# Designing a nanobody against a DUF1579 domain-containing protein

How does a small antibody domain grip a surface that is greasy in one place and polar in the next? That is the problem posed by this target, a DUF1579 domain-containing protein from Hyphomicrobiales. The patch considered here has strands bearing Met, Trp, Phe and Tyr side chains. Beside them run a glycine-rich loop with a cysteine, a methionine-bearing loop, and a loop of Asp, Met and Ser. Greasy side chains can bury themselves against the first kind of surface, while exposed backbone in the loops offers hydrogen bonds.

Target sequence: MPEPTAEHRWLERFVGTWTMTGHDGVGSWVETIRSIGGLWVIAEGEGEMGGCGRHTTVMTIGFDPAKGRFLGTFLGSMMTHLWIYEGVLDGDRLVLDTVGPDMSSSGGLKRFQDIIELMPDGSRRLTSLIETDDGTWKTFMEAAYSRA

The binder is a nanobody, whose three variable loops, CDR1, CDR2 and CDR3, usually do most of the work. Residues are numbered sequentially along each chain.

Starting binder sequence: EVQLVESGGGLVEAGGSLRLSCVASGLNLGASFVAWFRQVPGQEREFVSHILPASGRTYYADSVKGRFTISRDNAKNAMYLQMNELKPDDTAVYYCAAGLGFLVNLGSAKNYNFWGQGTQVTVSS

Computed backbone of the complex, before any changes:
């Protein structure tokens, strides 16, 4: 049986039920996070996206000690693209790198980041960024989660 | 540079029909959360309809359900809004919007990252 590392134990801090409040609060999003063997967490989200029916998401995060990297996936009922993450932790700030559909009419993929930060007050933040053509990063989404 | 350009607005009598178009450049509408909003002067932008990337599932505000139909043509990188049985209360500037974020309220204008300049729809009684 693999022994959990400090990184695996850091992920265990997410276990529980969270509510996400978007900046307008409508259609509250609930995320339930479970441990898988102390090595992975799985987050199942559910909520309404603006009165347009309920949607579900699944995010997984683990840590590969051989790579020294966090690994994960993200998928949901509103998308067919599987987001595959690799990331690093600095303090309580986890930066997950991924690629997804290029927004240009020419197609292809763009680099994205999801930054997950545990806050001292017990809440957490999500910041989502896209790499622009000039190599700079632009924030396109921010969200806050609190324990339910 | 991302541009969304609406067209197809105009003056129409109550009960009539219009078809709005939104053509995108610098943005792949098939990979984005895309929506129509409308605005009456002095009011906030009101959600009308959105269509999900890939799956193409559609959603409508209750006030337009059954009368309006959203569609997307990925080959033309265009989105459309077919508006039937128009009422004076449908008079507004109609906007095409696109967003990158998920886990957000898609009925809220604040969660869309790119906007067109709008096209006026006026419905006379």

Every structure and every outcome below is computed: the effects are scores that a prediction model assigns to the interface, and no experiment has confirmed them. The model does not settle on a binding pose for the starting design, which serves as the first reference.

1. What do larger, greasier side chains do in two loops at once? The edits are Ser32→Leu in CDR1 and Leu100→Met/Gly107→Ile in CDR3. Predicted binding is stronger, and this variant becomes the reference. A pose now emerges: the binder's Leu32 and Met100 pack on the target's Met103, Met100 also reaches Phe140, and Ile107 packs on Gly50. Added greasy surface probably helps, though the three edits cannot be ranked against each other.

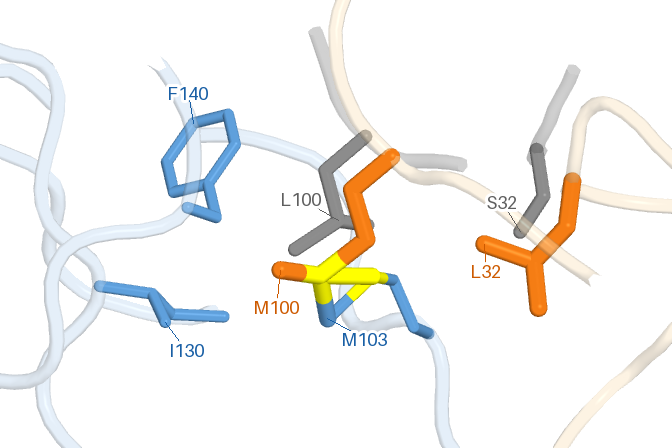
Leu100→Met and Ser32→Leu near target residues Met103, Ile130 and Phe140, with the old side chains gray, the new ones orange and the target's residues blue. Here and below, any dashes link polar atoms that lie close in one sampled model; only those that persist from model to model count as bonds in the text.

2. Suppose CDR1 gains a greasy residue while CDR2 gives one up: Ala31→Leu/Leu52→Ser. How do the two balance? Predicted binding is about the same, and the reference stays. Leu31 only grazes the target's Pro101, Asp102 and Met103. Leu52 had packed on the target's Cys52, whereas Ser52 finds no steady partner, although the binder's Tyr59 now packs on Gly50. Small gains and losses may simply cancel.

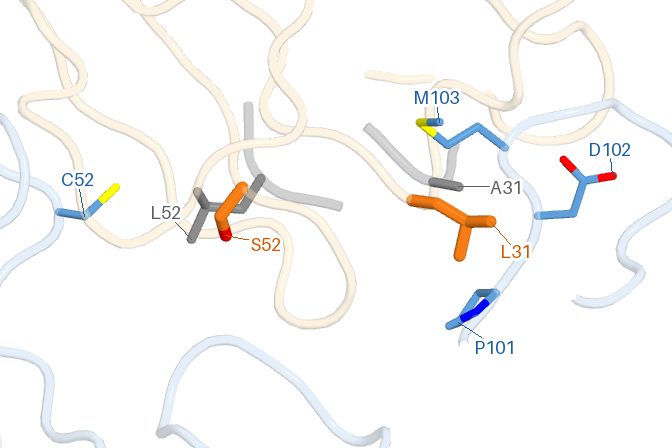
Ala31→Leu and Leu52→Ser near target residues Cys52, Pro101, Asp102 and Met103.

3. Phe102 sits in CDR3. What does Phe102→Pro do there? Predicted binding is far weaker, so the reference stays. In the reference, Phe102 packs on the target's Phe74 and Met79; with Pro102 the model no longer commits to a pose. Proline is smaller and has no aromatic ring, which probably leaves this greasy surface poorly filled.

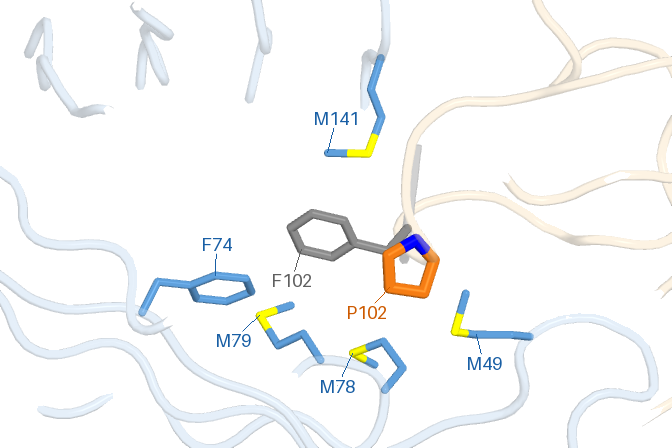
Phe102→Pro, laid onto the earlier design's pose, near target residues Phe74, Met78 and Met79.

4. How does the interface respond to Asn28→Trp in CDR1 together with Met100→Ile in CDR3? Predicted binding is weaker, and the edits are not kept. Asn28 had shared a backbone-to-backbone hydrogen bond with the target's Met103, and Met100 had packed on Met103 and Phe140. Neither contact can be read in the variant, whose pose is uncertain. Tryptophan's bulk may disturb the loop, but the pair does not show which edit matters more.

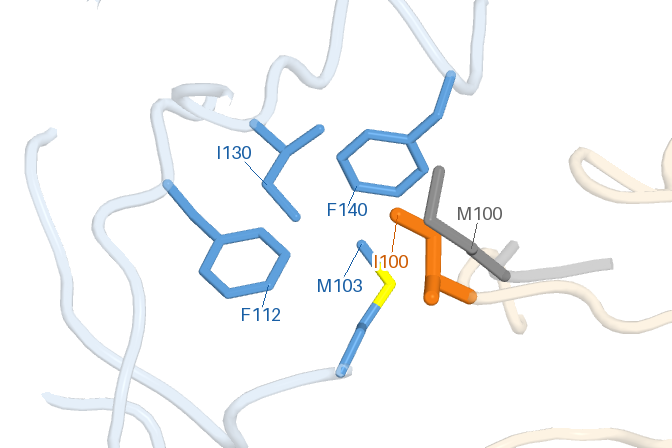
Met100→Ile near target residues Met103, Ile130 and Phe140.

5. Return to position 102, this time with a side chain that keeps a ring: Phe102→His. Is a ring enough? Predicted binding is weaker, though the drop is smaller than with proline, and the reference stays. The packing of Phe102 on the target's Phe74 and Met79 is replaced by no dependable pose. Histidine is aromatic but more polar than phenylalanine, a likely handicap against such greasy neighbors.

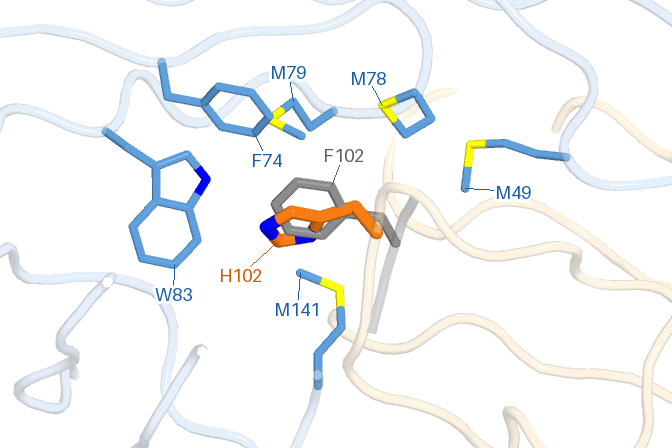
Phe102→His near target residues Phe74, Met78 and Met79.

6. What follows from four edits across two loops, Leu27→Tyr/Phe33→Ser in CDR1 and Gly101→Ile/Leu103→Pro in CDR3? Predicted binding is far weaker, and the reference is unchanged. Before the edits, Phe33 packs on the target's Met49 and Leu103 on its Trp29, while Leu27 lightly meets Met103 and Gly101 brushes Phe140 and Met141. Afterwards no contact is reliable. Losing greasy surface at 33 is one plausible cause, but the blame cannot be divided.

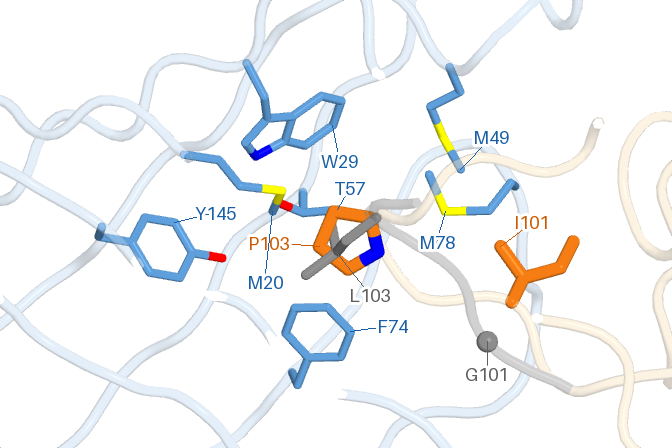
Leu103→Pro and Gly101→Ile near target residues Met20, Trp29, Phe74 and Tyr145.

7. Can aromatic side chains serve at both Leu52 in CDR2 and Asn113 in CDR3? The edits are Leu52→Tyr/Asn113→Phe. Predicted binding is far weaker, and the reference stays. Leu52 had packed on the target's Cys52, and Asn113's side chain had hydrogen-bonded to the backbone of Phe140. The new pose is unsettled. Phenylalanine's side chain cannot form a hydrogen bond like asparagine's, which may be part of the cost.

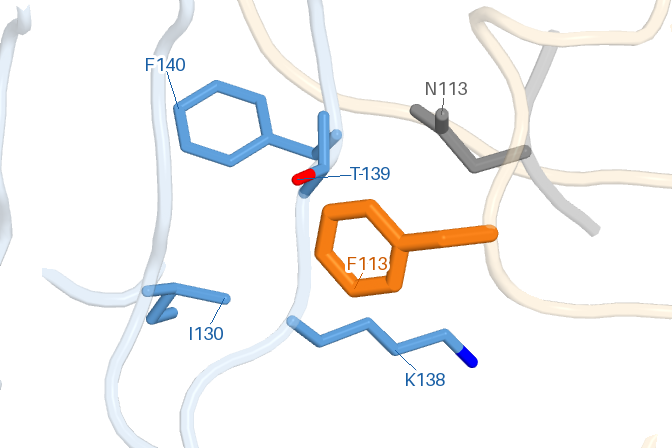
Asn113→Phe near target residues Ile130, Lys138, Thr139 and Phe140.

8. Now CDR1 receives Leu27→Thr/Phe33→Glu and CDR3 receives Gly101→Leu. What does the mixture do? Predicted binding is far weaker, and nothing is carried forward. Phe33's packing on the target's Met49 disappears along with the lighter touches of Leu27 on Met103 and Gly101 on Phe140 and Met141, because the model finds no trustworthy pose. A negative charge at 33 probably suits a methionine badly, though the other edits may contribute.

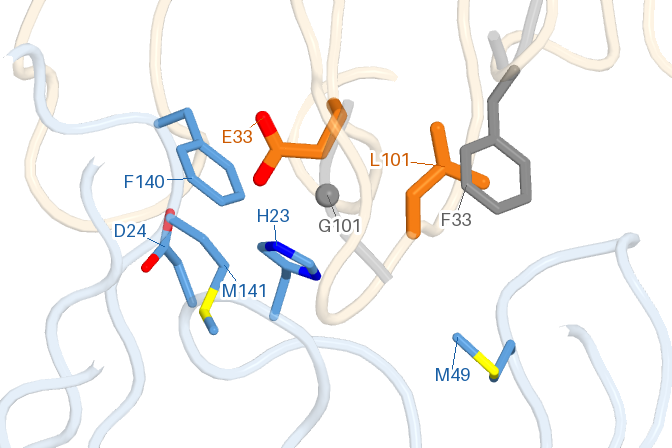
Gly101→Leu and Phe33→Glu near target residues Met49, Phe140 and Met141.

9. How much can CDR2 and CDR3 change together? The edits are His50→Tyr/Tyr59→Asn in the former and Phe102→Ile/Leu106→Ser in the latter. Predicted binding is far weaker, and the reference holds. His50 had hydrogen-bonded to the backbone of the target's Gly50 and packed on Cys52; Tyr59 had packed on Gly51, Phe102 on Phe74 and Met79, and Leu106 on Met49. None of this can be confirmed afterwards. Less greasy surface at 106 is a likely factor among several.

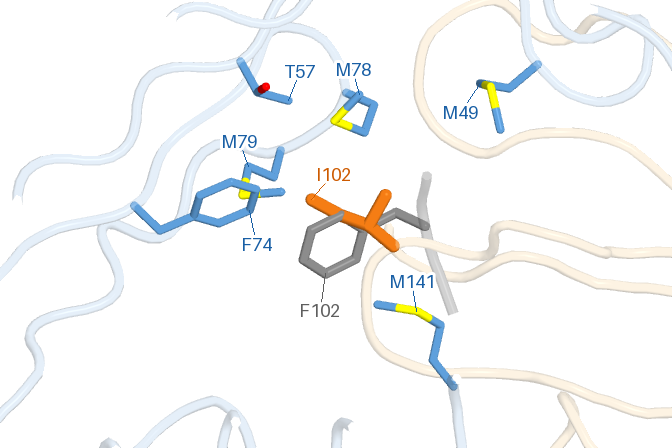
Phe102→Ile near target residues Thr57, Phe74, Met78 and Met79.

10. What if Gly101 in CDR3 becomes a long, charged residue by itself, Gly101→Lys? Predicted binding is about the same, and the reference stays. Gly101 had only brushed the target's Phe140 and Met141, while Lys101 packs on Met141. Elsewhere, Leu103 gains a hydrogen bond from its backbone to Trp29, and Val104 loses its packing on Met141. The exchange looks even, perhaps because lysine's long carbon chain can lie against methionine.

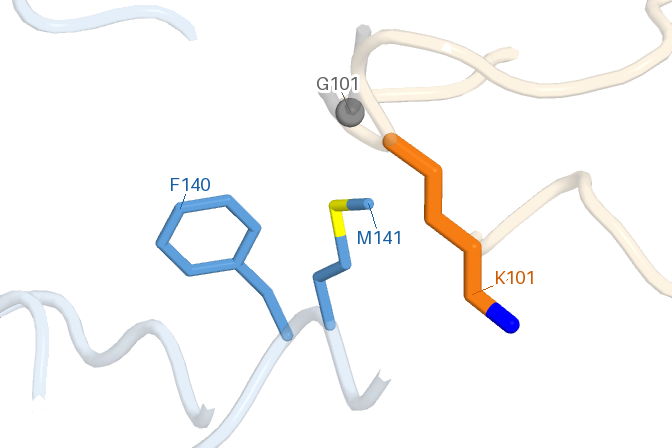
Gly101→Lys near target residues Phe140 and Met141.

11. Three CDR3 positions change together: Met100→Leu/Ile107→Gly/Asn113→Asp. Where does that leave the loop? Predicted binding is far weaker, so the reference stays. Met100 had packed on the target's Met103 and Phe140, Ile107 on Gly50, and Asn113's side chain had bonded to the backbone of Phe140. The variant has no firm pose. Glycine removes the greasy side chain at 107, a probable loss, but the trio does not isolate it.

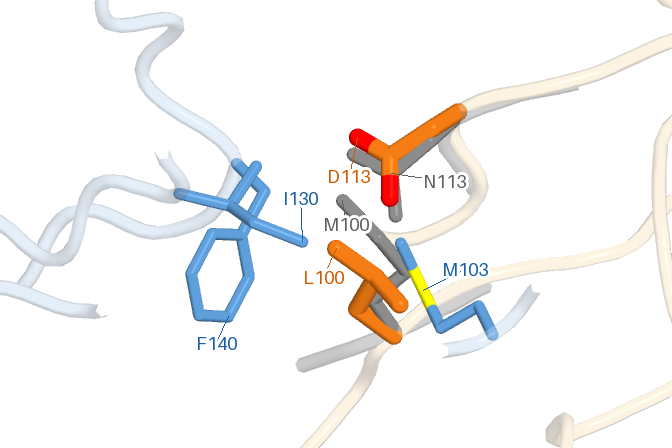
Met100→Leu and Asn113→Asp, laid onto the earlier design's pose, near target residues Met103, Ile130 and Phe140.

12. What do four edits away from CDR3 achieve: Gly30→Arg/Ala31→Leu in CDR1 and Ser55→Asn/Arg57→Lys in CDR2? Predicted binding is stronger, and this variant becomes the new reference. None of the four original residues had a steady target contact. Now Leu31 packs on the target's Met103, and Lys57's side chain hydrogen-bonds to the backbone of Cys52; Arg30 and Asn55 still touch nothing steadily. Greasy contact at 31 may help, but the credit remains shared.

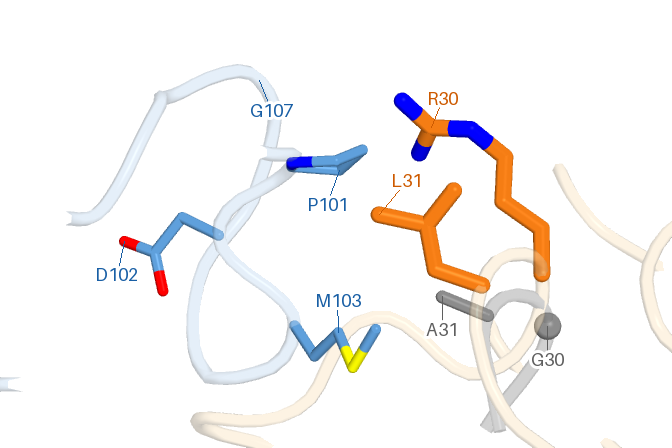
Ala31→Leu and Gly30→Arg near target residues Pro101, Asp102 and Met103.

13. Can a small polar residue stand in for the ring at position 50 of CDR2? The edit is His50→Ser. Predicted binding is about the same, and the reference stays. His50 had packed on the target's Cys52, which Ser50 hardly meets. Around it, Tyr59 shifts its packing from Gly51 to Cys52 and Gly53, Leu106 gains Cys52, and Leu52 loses it. Neighboring residues seem to make up for the smaller side chain.

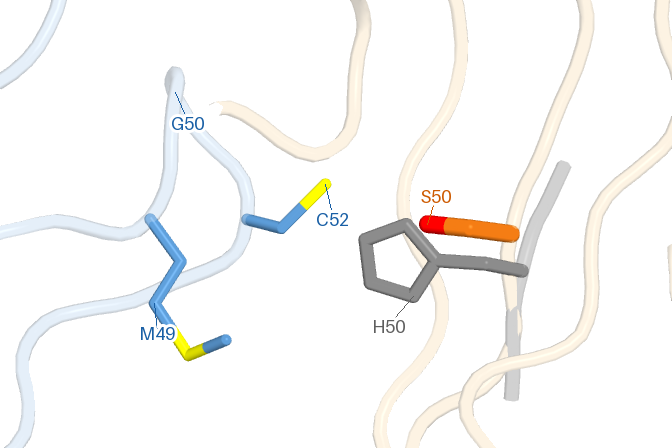
His50→Ser near target residues Met49, Gly50 and Cys52.

14. Keep that edit and add one in CDR3: His50→Ser/Gly99→Ala. Does the partner matter? Predicted binding is stronger, and the pair enters the reference. Ser50's side chain now hydrogen-bonds to the backbone of the target's Gly51. Leu27 packs on Ser104, Asn28's backbone bond moves from Met103 to Ser105, and Phe33 moves from Met49 to Cys52, while Leu106 leaves Met49. Since Ser50 alone changes little, Ala99 appears to matter, by itself or in combination. It has no steady target contact, so the contacts do not say how.

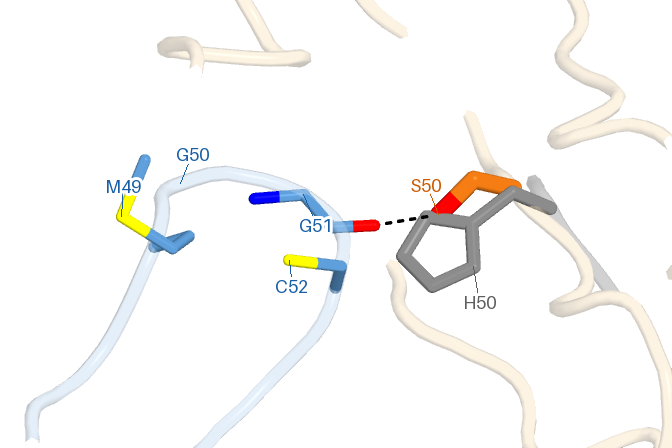
His50→Ser near target residues Met49, Gly50, Gly51 and Cys52.

15. What happens when Leu31→Ala in CDR1, Ser50→His/Pro53→Ala in CDR2 and Met100→Leu in CDR3 arrive together? Predicted binding is far weaker, and the reference stays. Ala31 merely skims the target's Met103, where Leu31 had packed. Leu100 keeps Met103 and Phe140 but loses Ser104 and Ile130. His50 still bonds to the backbone of Gly51 and adds packing on Gly51 and Cys52, while Pro53's slight touch on Met78 vanishes. Leu27 also loses Ser104. The smaller side chain at 31 probably costs greasy contact, but the set cannot be separated.

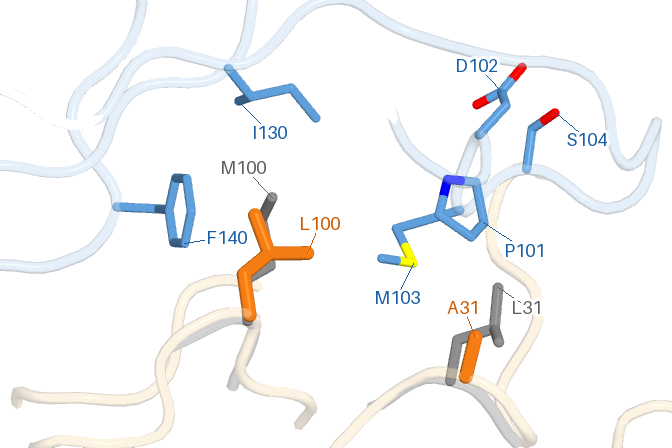
Met100→Leu and Leu31→Ala near target residues Met103, Ser104, Ile130 and Phe140.

16. Would polar groups be welcome deep in CDR3, with Gly101→Asn/Leu103→Tyr? Predicted binding is far weaker, and the reference stands. Leu103 had packed on the target's Met20, Trp29 and Met141, with Gly101 lightly touching Phe140 and Met141. The variant yields no pose firm enough to interpret. Tyrosine is larger and carries a polar hydroxyl, perhaps a poor match for the space leucine fills, although Asn101 may share the cost.

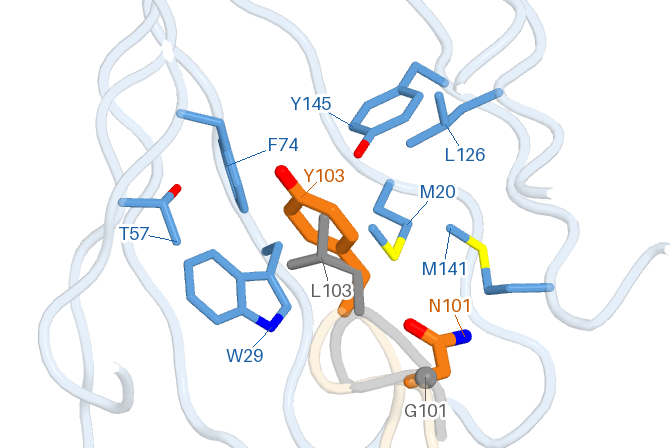
Leu103→Tyr and Gly101→Asn near target residues Met20, Trp29, Met141 and Tyr145.

17. Leu52→Ser in CDR2 now comes alone, in a changed setting. Does the surrounding design alter its effect? Predicted binding is stronger, and the edit joins the reference. Leu52 had packed on the target's Cys52; Ser52's side chain hydrogen-bonds to the backbone of Cys52 and also bonds with His55. Nearby, Pro53 packs on Met78, and Ala54 on Met78 and Met79. Serine can form hydrogen bonds that leucine's side chain cannot, a likely reason for the gain.

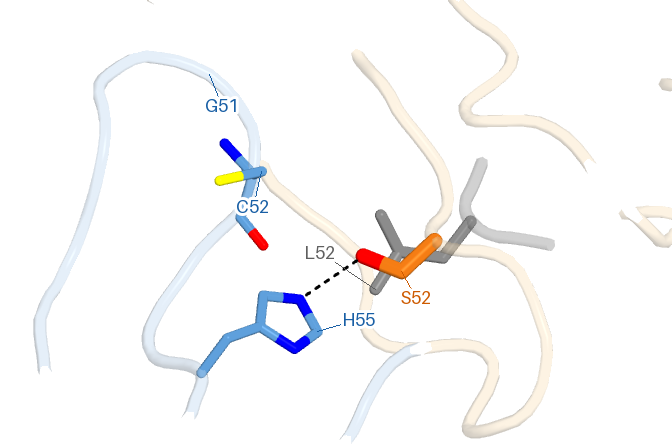
Leu52→Ser near target residues Gly51, Cys52 and His55.

18. How do trimmed side chains fare in CDR1 and CDR2, with Leu27→Ala/Tyr59→Val? Predicted binding is weaker, and the reference stays. Val59 still packs on the target's Gly51 and Cys52, as Tyr59 did. Ala27, however, only skirts Met103, Ser104 and Ser105, where Leu27 had packed on Ser104. Met100 also loses Ser104, and Leu106 loses Cys52. The smaller residue at 27 may therefore weigh more, though the pair leaves this open.

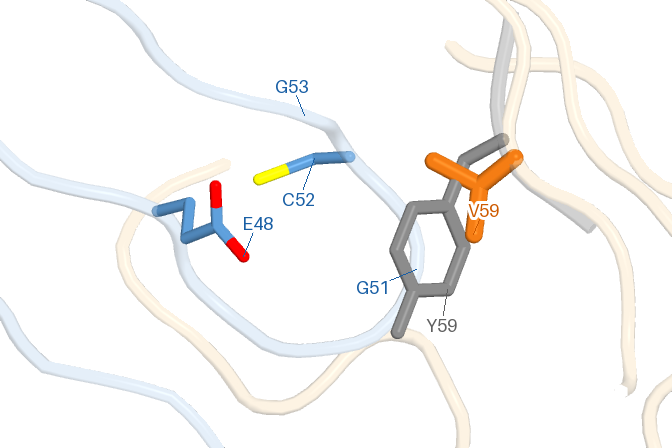
Tyr59→Val near target residues Glu48, Gly51, Cys52 and Gly53.

The best design overall is thus the variant that added Ser52. Its predicted binding is far stronger than the starting design's, and its modelled pose is confident.

Final binder sequence: EVQLVESGGGLVEAGGSLRLSCVASGLNLRLLFVAWFRQVPGQEREFVSSISPANGKTYYADSVKGRFTISRDNAKNAMYLQMNELKPDDTAVYYCAAAMGFLVNLISAKNYNFWGQGTQVTVSS

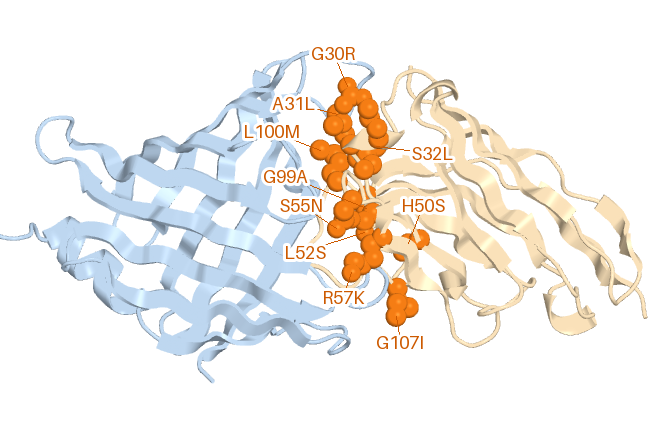
The whole final complex, with the target pale blue, the binder pale orange and the side chains that differ from the start shown as orange spheres.

What, then, does this target want from a binder? The predictions favor a greasy core in CDR3. Phe102 faces the target's Thr57, Phe74 and Met78, and it has the clearest evidence: proline and histidine each weaken predicted binding on their own. Leu103 fits among Met20, Trp29 and Met141, while Met100 reaches Met103, Ser104, Ile130 and Phe140. Replacements at 100 and 103 fare worse, but always alongside other edits. Leu106 and Ile107, against the glycine-rich loop, carry the same doubt. Position 101 tolerates lysine.

In CDR1, the predictions favor greasy residues at 27, 31, 32 and 33, facing the target's Met103, Ser104, Cys52 and Met78. Polar or smaller replacements at 27 and 33, and alanine at 31, appear only in weaker combinations.

CDR2 asks for something different: small polar side chains that bond to loop backbone. Ser52 is supported by a single edit, but only in the later setting; Ser50 is neutral alone and part of a gain with Ala99. Lys57 and Asn55 also bond to backbone in the final model, though their separate worth is untested.

The changes to avoid, on this evidence, are a polar ring or proline at 102 and, more tentatively, a charge at 33 or the loss of greasy surface along CDR3.